Substitutions in a minibinder against an SCP2 domain-containing protein

The target is an SCP2 domain-containing protein from Actinomycetota.

Target sequence: MTDARVAYVDAEPNGLAAMVGGLIEANLLRHPRRLQLLRPAVIDLVALDADVAVSLSFDRQQVRVANGIANGRADVRVTTDSLSLVELAGAPLRLGLPDVLHPEGRLVARKVLAREIRIEGLLRHPLKLSRVTRLLSVV

Starting binder: QEEIIEIIFDPFEKGLEKGSKKDVKFFLVAFKKFYKKNKGKLSPELKKKFERFLEILEEIREEEKARRQ

Computed backbone of the complex, before any changes:
């Protein structure tokens, strides 16, 4: 199967777009069952310390990665620092949530509770958040 | 820890091929903080690989800084 599952909207993807797109592509190759997680959703990721943002537009076939936040309202927006985004990608997950039985999962969970990782739309779209978190996780 | 570092290198290389200045800013900020926090957990080989990666990113940033002046 050689179908591209990640498409970049911009000719020059920013660093966050390149990382996120590459992670999803690699994760889908390593974990083909994650193709089931491709469901309609619009997710913004904002890295405040690096002054960069991306929008992820999912459908059942692919994800489109765009520089900047979505033009319309995203279903979920994660706003945090760049280190926290890397930590989230490496954190062990349980049901798409940080696994607090591990130190890395506890760290991410603590940051969410302390609002160091801000998640708009968490209560309205928990399944969309869960799916994108699992698509981004290297674990 | 090795898996995270290896996976991160691919997106960086793709960004460099496209000539994007913003790839350097995100990667440098993220990886400096990550290395500082996790340095003691990395093997000597991974430390060297990570340090070379950070050196390359710093060189690119210095080139970008010089270009703007």
């Amino acid at each position: 199967m050689t179908d591209a599952r990640v498409a970049y909207v911009d000719a020059e993807p920013n660093g966050l777009a390149a990382m996120v797109g590459g992670l999803i592509e690699a994760n889908l190759l390593r974990h083909p069952r994650r193709l089931q997680l491709l469901r309609p959703a619009v997710i913004d990721l904002v890295a405040l310390d690096a002054d960069v943002a991306v929008s992820l537009s999912f459908d059942r076939q692919q994800v489109r990665v765009a520089n900047g936040i979505a033009n319309g309202r995203a279903d979920v927006r994660v706003t945090t620092d760049s280190l926290s985004l890397v930590e989230l990608a490496g954190a062990p997950l349980r049901l798409g949530l940080p696994d607090v039985l591990h130190p890395e999962g506890r760290l991410v969970a603590r940051k969410v509770l302390a609002r160091e990782i801000r998640i708009e739309g968490l209560l309205r779209h928990p399944l969309k958040l869960s799916r994108v978190t699992r698509l981004l996780s290297v674990v | 820890q090795e898996e995270i570092i290896e996976i991160i290198f691919d997106p960086f290389e793709k960004g460099l091929e496209k000539g994007s200045k913003k790839d350097v800013k995100f990667f440098l900020v993220a990886f400096k903080k990550f290395y500082k926090k996790n340095k003691g957990k990395l093997s000597p080989e991974l430390k060297k690989k990570f340090e070379r990666f950070l050196e390359i990113l710093e060189e690119i940033r210095e080139e970008e800084k010089a270009r703007r002046q």

All structures and binding outcomes here are in silico predictions, drawn from a model's assessment of the interface rather than from measurement.

The first candidate, with binder substitutions p.Ile7Thr, p.Ser20Pro, p.Phe34Tyr and p.Leu54Ile, is predicted to be neutral for binding. Thr7 keeps target Val138 and adds target Arg30, Pro20 rests on target Pro13, and Tyr34 covers target Leu83 and Val86 as phenylalanine does. Position 54 lies off the interface. The starting design remains the baseline.

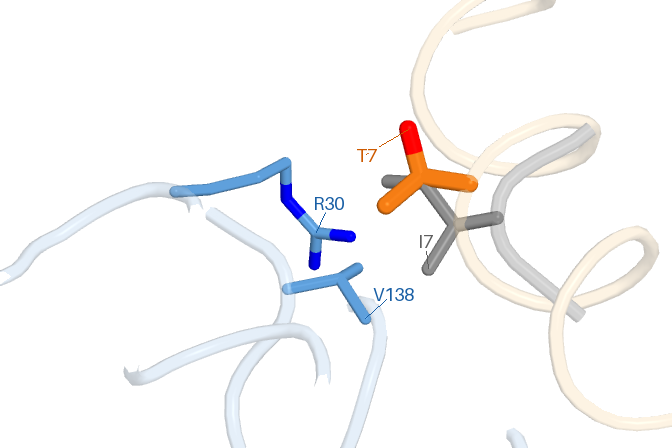
Binder p.Ile7Thr beside target Arg30 and Val138, with the old side chain gray, the new orange and target residues blue. The close-ups each come from a single predicted structure, whose polar contacts are dashed; the discussion ignores those that don't recur across predictions.

Benchmarked against the baseline, the candidate with p.Pro11Phe, p.Lys14Arg and p.Asp23Tyr ranks about equally for predicted binding and is set aside. Where Pro11 only grazes target Gly22, Phe11 covers target Gly22, Leu23, Ala26 and Val138. The binder's second helix loses some packing, perhaps cancelling that gain.

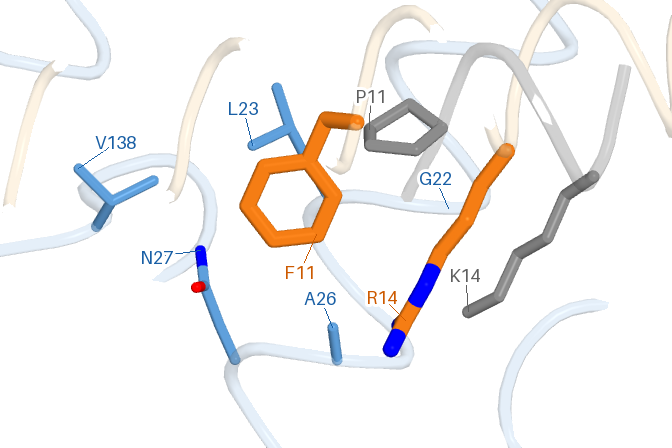
Binder p.Pro11Phe and p.Lys14Arg with target Gly22, Leu23, Ala26 and Val138.

Once p.Gln1Lys and p.Phe26Gln are made, the modelled interaction is undermined, and the binder cannot be placed reliably. In the baseline, Phe26 fills a largely nonpolar patch including target Leu16, Met19, Ala50 and Val52. A polar amide probably suits it poorly, while Gln1 has little contact to lose.

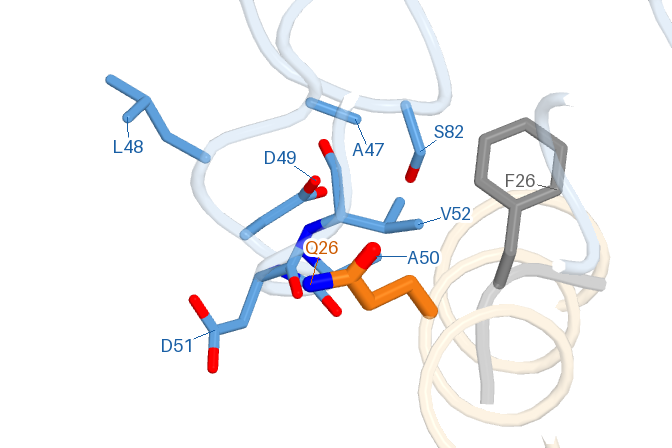
Binder p.Phe26Gln on the baseline pose, near target Ala47, Ala50, Val52 and Ser82.

The binder is altered by p.Ile8Val and p.Lys33Phe. Its predicted grip is thereby loosened, and its placement becomes uncertain. Lys33 pairs with target Asp49 and leans on target Leu83. Phenylalanine cannot make that salt bridge, which may matter more than shortening the scarcely engaged Ile8.

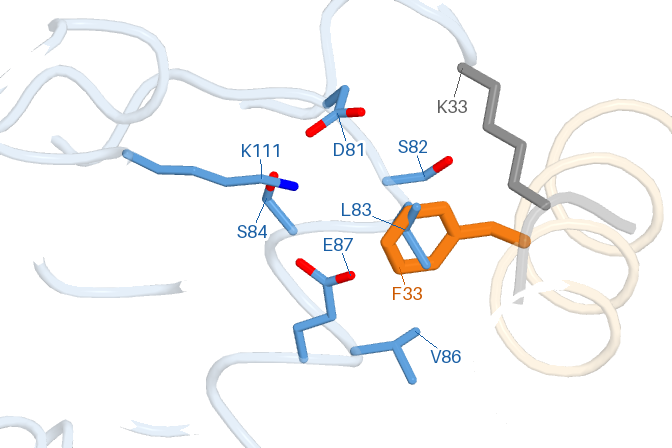
Binder p.Lys33Phe on the baseline pose, near target Ser82, Leu83 and Val86.

Combining p.Pro11Ile, p.Gly15Ala and p.Gly19Ala yields a binder expected to grip the target far more firmly, and it becomes the baseline. Ile11 lies against target Gly22, Leu23 and Ala26, Ala15 gains target Ala18, and Ala19 skims the target loop around Pro13. Binder Ser20 also acquires a hydrogen bond to target Glu12. Replacing proline and glycine plausibly steadies the first helix while adding nonpolar surface, though no substitution is tested alone.

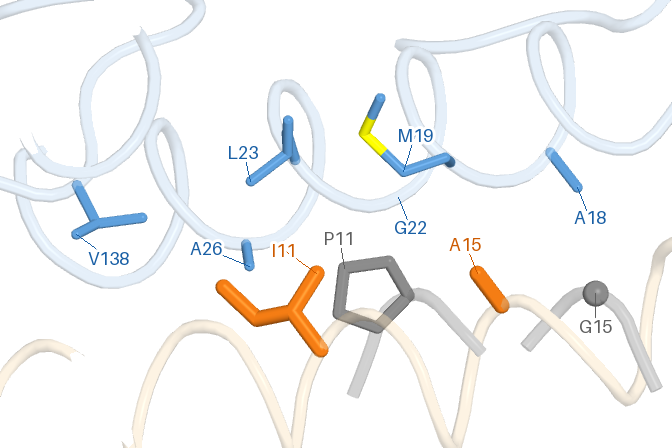
Binder p.Pro11Ile and p.Gly15Ala with target Ala18, Gly22, Leu23 and Ala26.

The pair p.Ile8Leu and p.Val29Ile is neutral for predicted binding and is not kept. Leu8 meets target Ala89 and Val138 just as isoleucine does, and the longer Ile29 extends from target Asp49 to Ala50 without evident benefit.

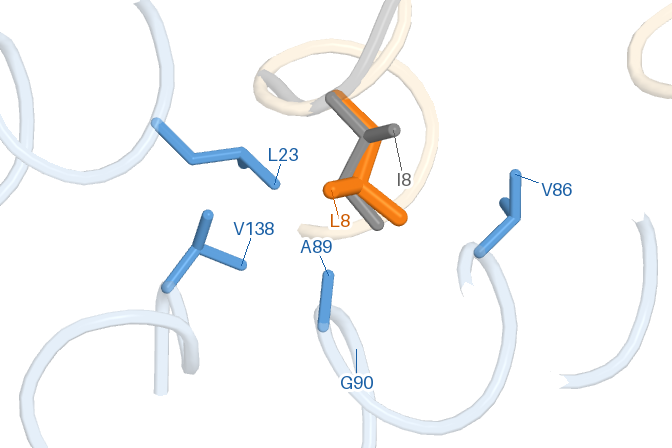
Binder p.Ile8Leu with target Val86, Ala89 and Val138.

Against the baseline, the p.Gln1Ser and p.Ile7Thr candidate ranks about equally for computed binding, so the baseline stands. Ser1 gives up a hydrogen bond to target Glu104, and Thr7 draws back from target Arg30 and Val138, suggesting that these contacts contribute little.

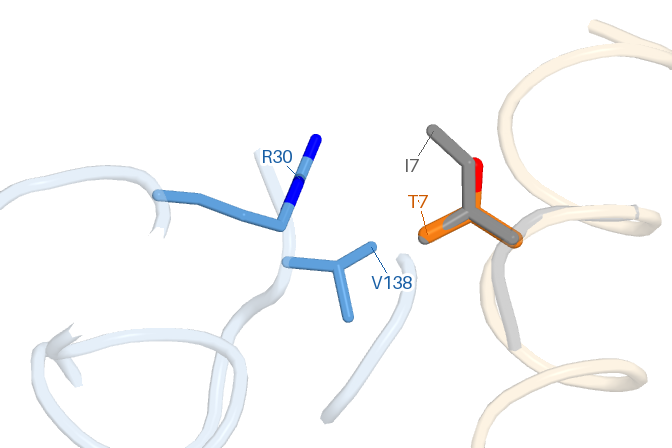
Binder p.Ile7Thr with target Arg30 and Val138.

With p.Lys22Val and p.Phe27Trp in place, the predicted interaction is weakened. Phe27 rests on target Gly15, whereas Trp27 also hydrogen bonds to its backbone and reaches target Ala18 and Met19. Val22 meets target Ala18 too. Meanwhile the first helix loses contacts with target Tyr8, Ala18 and Gly22, so the newcomers may be crowding it out.

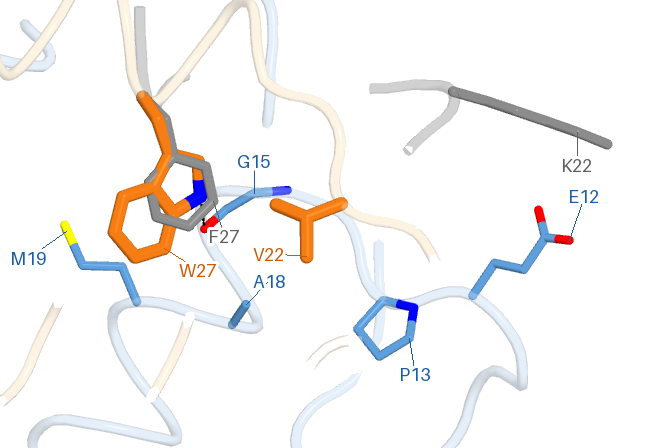
Binder p.Phe27Trp and p.Lys22Val with target Gly15, Ala18 and Met19.

The next candidate carries p.Phe26His and p.Phe34Lys. Its modelled grip is greatly loosened, and the binder shifts. His26 keeps only target Ala50 from the old patch, adding a hydrogen bond to its backbone, while Lys34 leaves target Val86 and pairs with target Asp81. These polar links apparently cannot repay the lost hydrophobic packing.

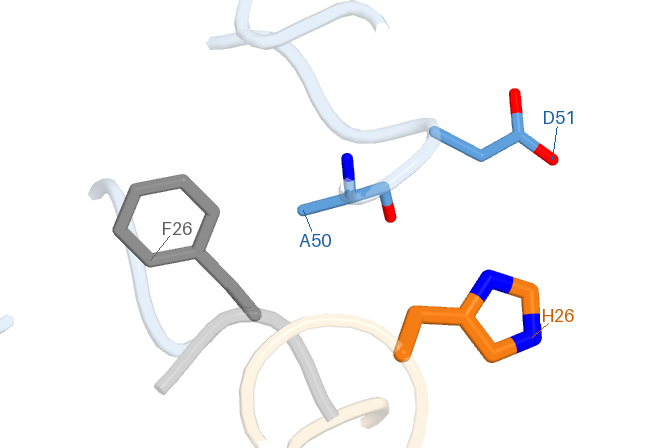
Binder p.Phe26His with target Ala50 and Asp51.

Together, p.Ile7Gln, p.Ala19Trp and p.Ala30Tyr yield a binder predicted to hold far less firmly, with no dependable pose. In the baseline, Ala19 lies near the target loop and Ala30 sits against target Ser82, so there may be no room for large rings.

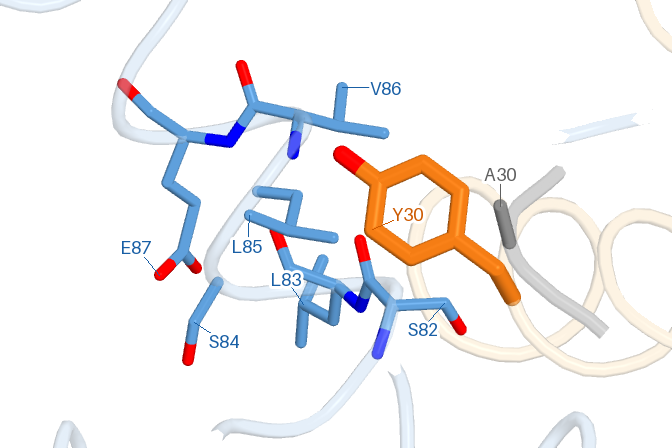
Binder p.Ala30Tyr on the baseline pose, near target Ser82, Leu83 and Val86.

The set p.Ser20Lys, p.Asp23Gln and p.Ala30His is strongly unfavorable for predicted binding, leaving the new contacts uncertain. Beforehand, Ser20 hydrogen bonds to target Glu12 and the Pro13 backbone, and Asp23 touches target Asn14. Disturbing this binder loop, replacing Ala30, or both could be responsible.

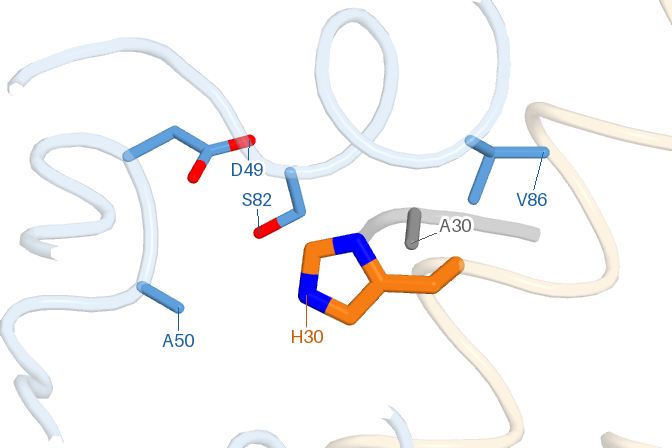
Binder p.Ala30His with target Asp49, Ala50, Ser82 and Val86.

Compared with the baseline, the p.Ile11Gln and p.Phe26Ile candidate ranks about level for predicted binding and is not adopted. Gln11 retains only target Ala26, but Ile26 preserves much of the ring's footprint, including target Met19, Ala50 and Val52. Position 26 therefore seems to need hydrophobicity more than aromaticity, and Ile11 appears replaceable in this setting.

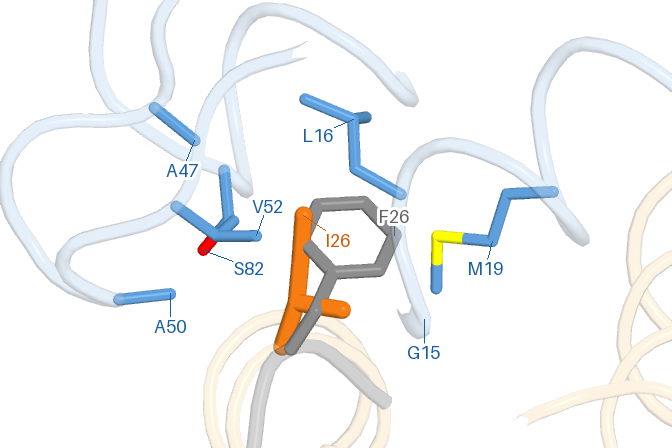
Binder p.Phe26Ile with target Gly15, Met19, Ala50, Val52 and Ser82.

Once p.Lys18Arg and p.Phe31Ala are made, the computed interaction is strengthened, giving a new baseline. Arg18 keeps lysine's packing against target Tyr8, and its guanidinium adds a hydrogen bond there and a salt bridge to target Glu25. Binder Ile11 and Ala15 both gain target Met19. Position 31 has no stable target contact, but removing its ring could help the helices settle, so the credit cannot be assigned.

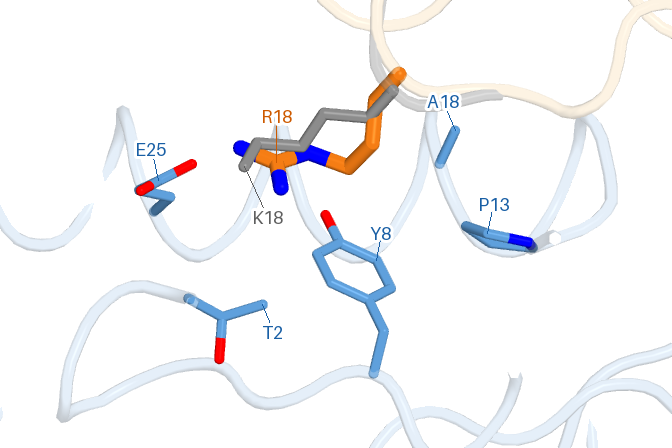
Binder p.Lys18Arg with target Tyr8, Pro13 and Glu25.

The binder now takes p.Ile8Leu, p.Phe12Lys, p.Phe34Val and p.Lys37Met. Its expected grip is sharply loosened. Positions 8 and 12 both lose target Val86, Val34 no longer reaches target Leu83, and Met37 forfeits the salt bridge to target Glu87. Since Leu8 is tolerated earlier, the lost rings and charge pair are the likelier causes.

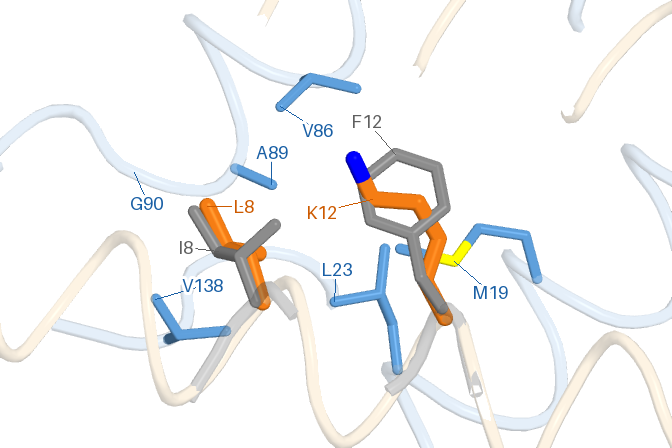
Binder p.Ile8Leu and p.Phe12Lys with target Met19, Val86 and Val138.

Introducing p.Ile11Thr and p.Ala19Leu yields a binder modelled to grip far less firmly. Thr11 loses target Gly22 and Ala26, while Leu19 presses on target Asn14 and neighboring binder Ser20 loses its backbone hydrogen bond to target Pro13. Given the earlier tolerance of Gln11, bulk at 19 is a reasonable suspect, although threonine may also weaken the helix.

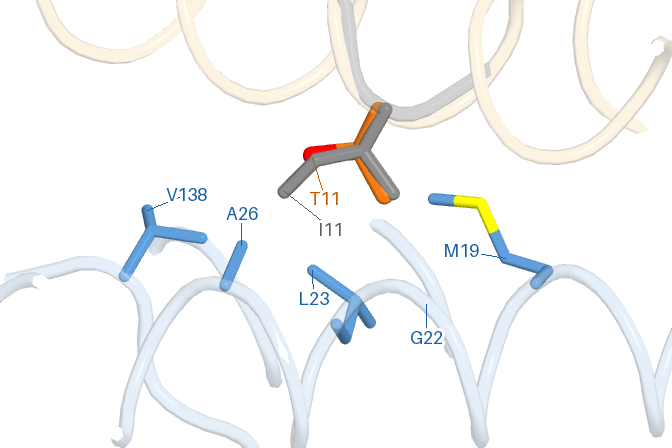
Binder p.Ile11Thr with target Met19, Gly22, Leu23 and Ala26.

The combination p.Arg18Phe, p.Lys22Met, p.Asp23Pro and p.Lys25Ser is highly unfavorable for computed binding, and no trustworthy pose emerges. It removes the charges that pair binder Arg18 with target Glu25 and binder Lys25 with target Asp51. Proline could also distort the binder's loop.

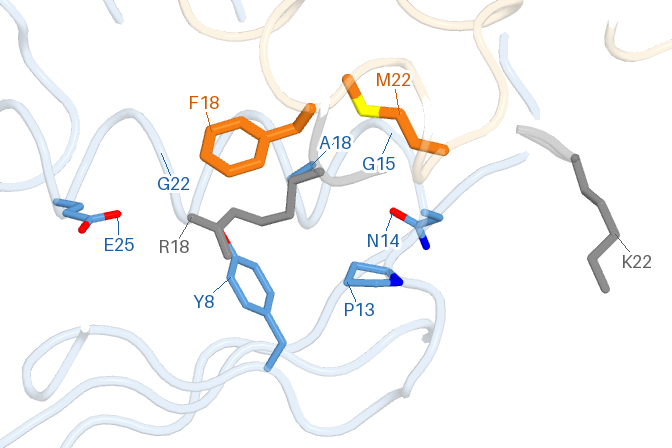
Binder p.Arg18Phe and p.Lys22Met with target Tyr8, Pro13 and Glu25.

Benchmarked against the baseline, the candidate with p.Phe9His, p.Ser20Ala, p.Lys22Arg and p.Val29Ile ranks higher for predicted binding and replaces it. Ala20 keeps the backbone bond to target Pro13, and Ile29 adds target Ala50, as it does in an earlier neutral candidate. His9 and Arg22 make no lasting target contact, and Lys25 loses its salt bridge, so the contacts do not explain the gain.

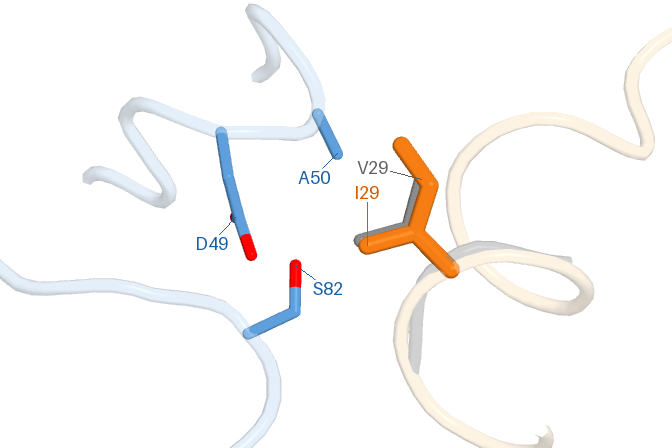
Binder p.Val29Ile with target Asp49, Ala50 and Ser82.

After p.Ile8Gln, p.Arg18Lys, p.Ile29Leu and p.Ala30Ser, the predicted interaction is severely undermined and the pose is unresolved. Polar groups replace Ile8, which lies on target Val138, and Ala30, near target Ser82 and Val86. Burying them may be costly, but the changes facing target Tyr8 and Asp49 could contribute too.

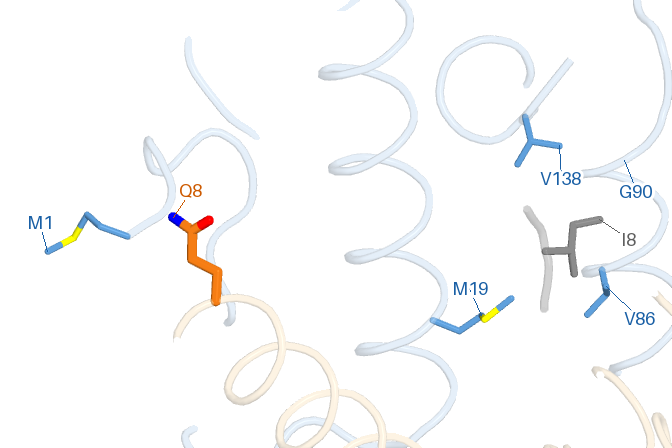
Binder p.Ile8Gln on the baseline pose, near target Val86, Gly90 and Val138.

The binder is altered by p.Gln1Ser, p.Ala20Pro, p.Asp23Gly and p.Phe53Leu. Its modelled grip stays much as it was, and the baseline is retained. Pro20, lacking an amide hydrogen, loses the backbone bond to target Pro13, and the first helix sheds some packing. New contacts may compensate, including Arg22 with the backbone of target Glu12 and Arg18 with target Pro13. The other substituted positions contact little or nothing.

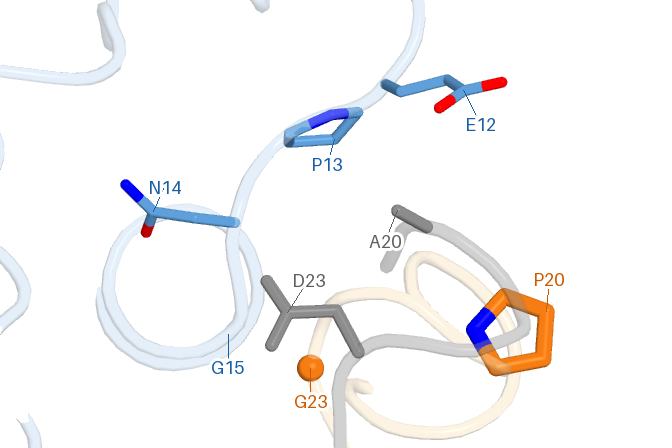
Binder p.Asp23Gly and p.Ala20Pro with target Glu12, Pro13, Asn14 and Gly15.

The best design carries p.Phe9His, p.Pro11Ile, p.Gly15Ala, p.Lys18Arg, p.Gly19Ala, p.Ser20Ala, p.Lys22Arg, p.Val29Ile and p.Phe31Ala. It is predicted to bind far better than the start, with a confidently modelled interface.

Final binder: QEEIIEIIHDIFEKALERAAKRDVKFFLIAAKKFYKKNKGKLSPELKKKFERFLEILEEIREEEKARRQ

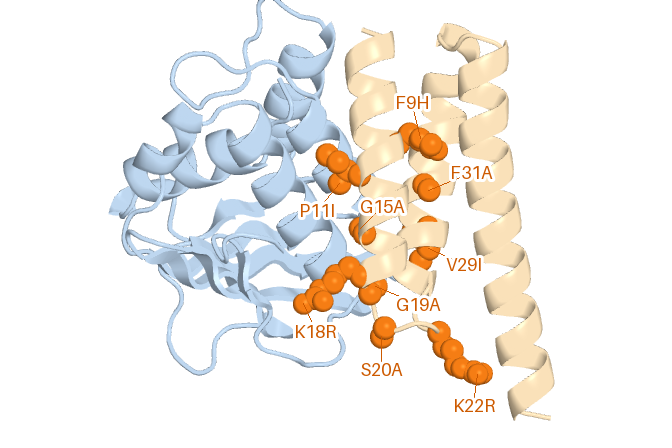
The final complex, with the target pale blue, the binder pale orange and side chains that differ from the start as orange spheres.

For this target, the predictions favor two helices presenting nonpolar side chains. On the binder's first helix, Ile8 meets target Val138, Ile11 and Ala15 follow the target helix from Ala18 to Ala26, and Phe12 spans target Met19 and Val86. On the second, position 26 wants phenylalanine or isoleucine for the patch around target Met19 and Val52, and position 34 an aromatic ring over target Leu83 and Val86. Around this core, the favored design keeps Arg18 on target Tyr8, Lys33 paired with target Asp49, and Lys37 with target Glu87.

The predictions also favor alanine at binder positions 19 and 30. They argue against extra bulk there or at 27, polar replacements at 8, 12 or 26, lysine at 34, and stripping away the salt bridges. Because every candidate combines substitutions, each of these preferences remains an inference.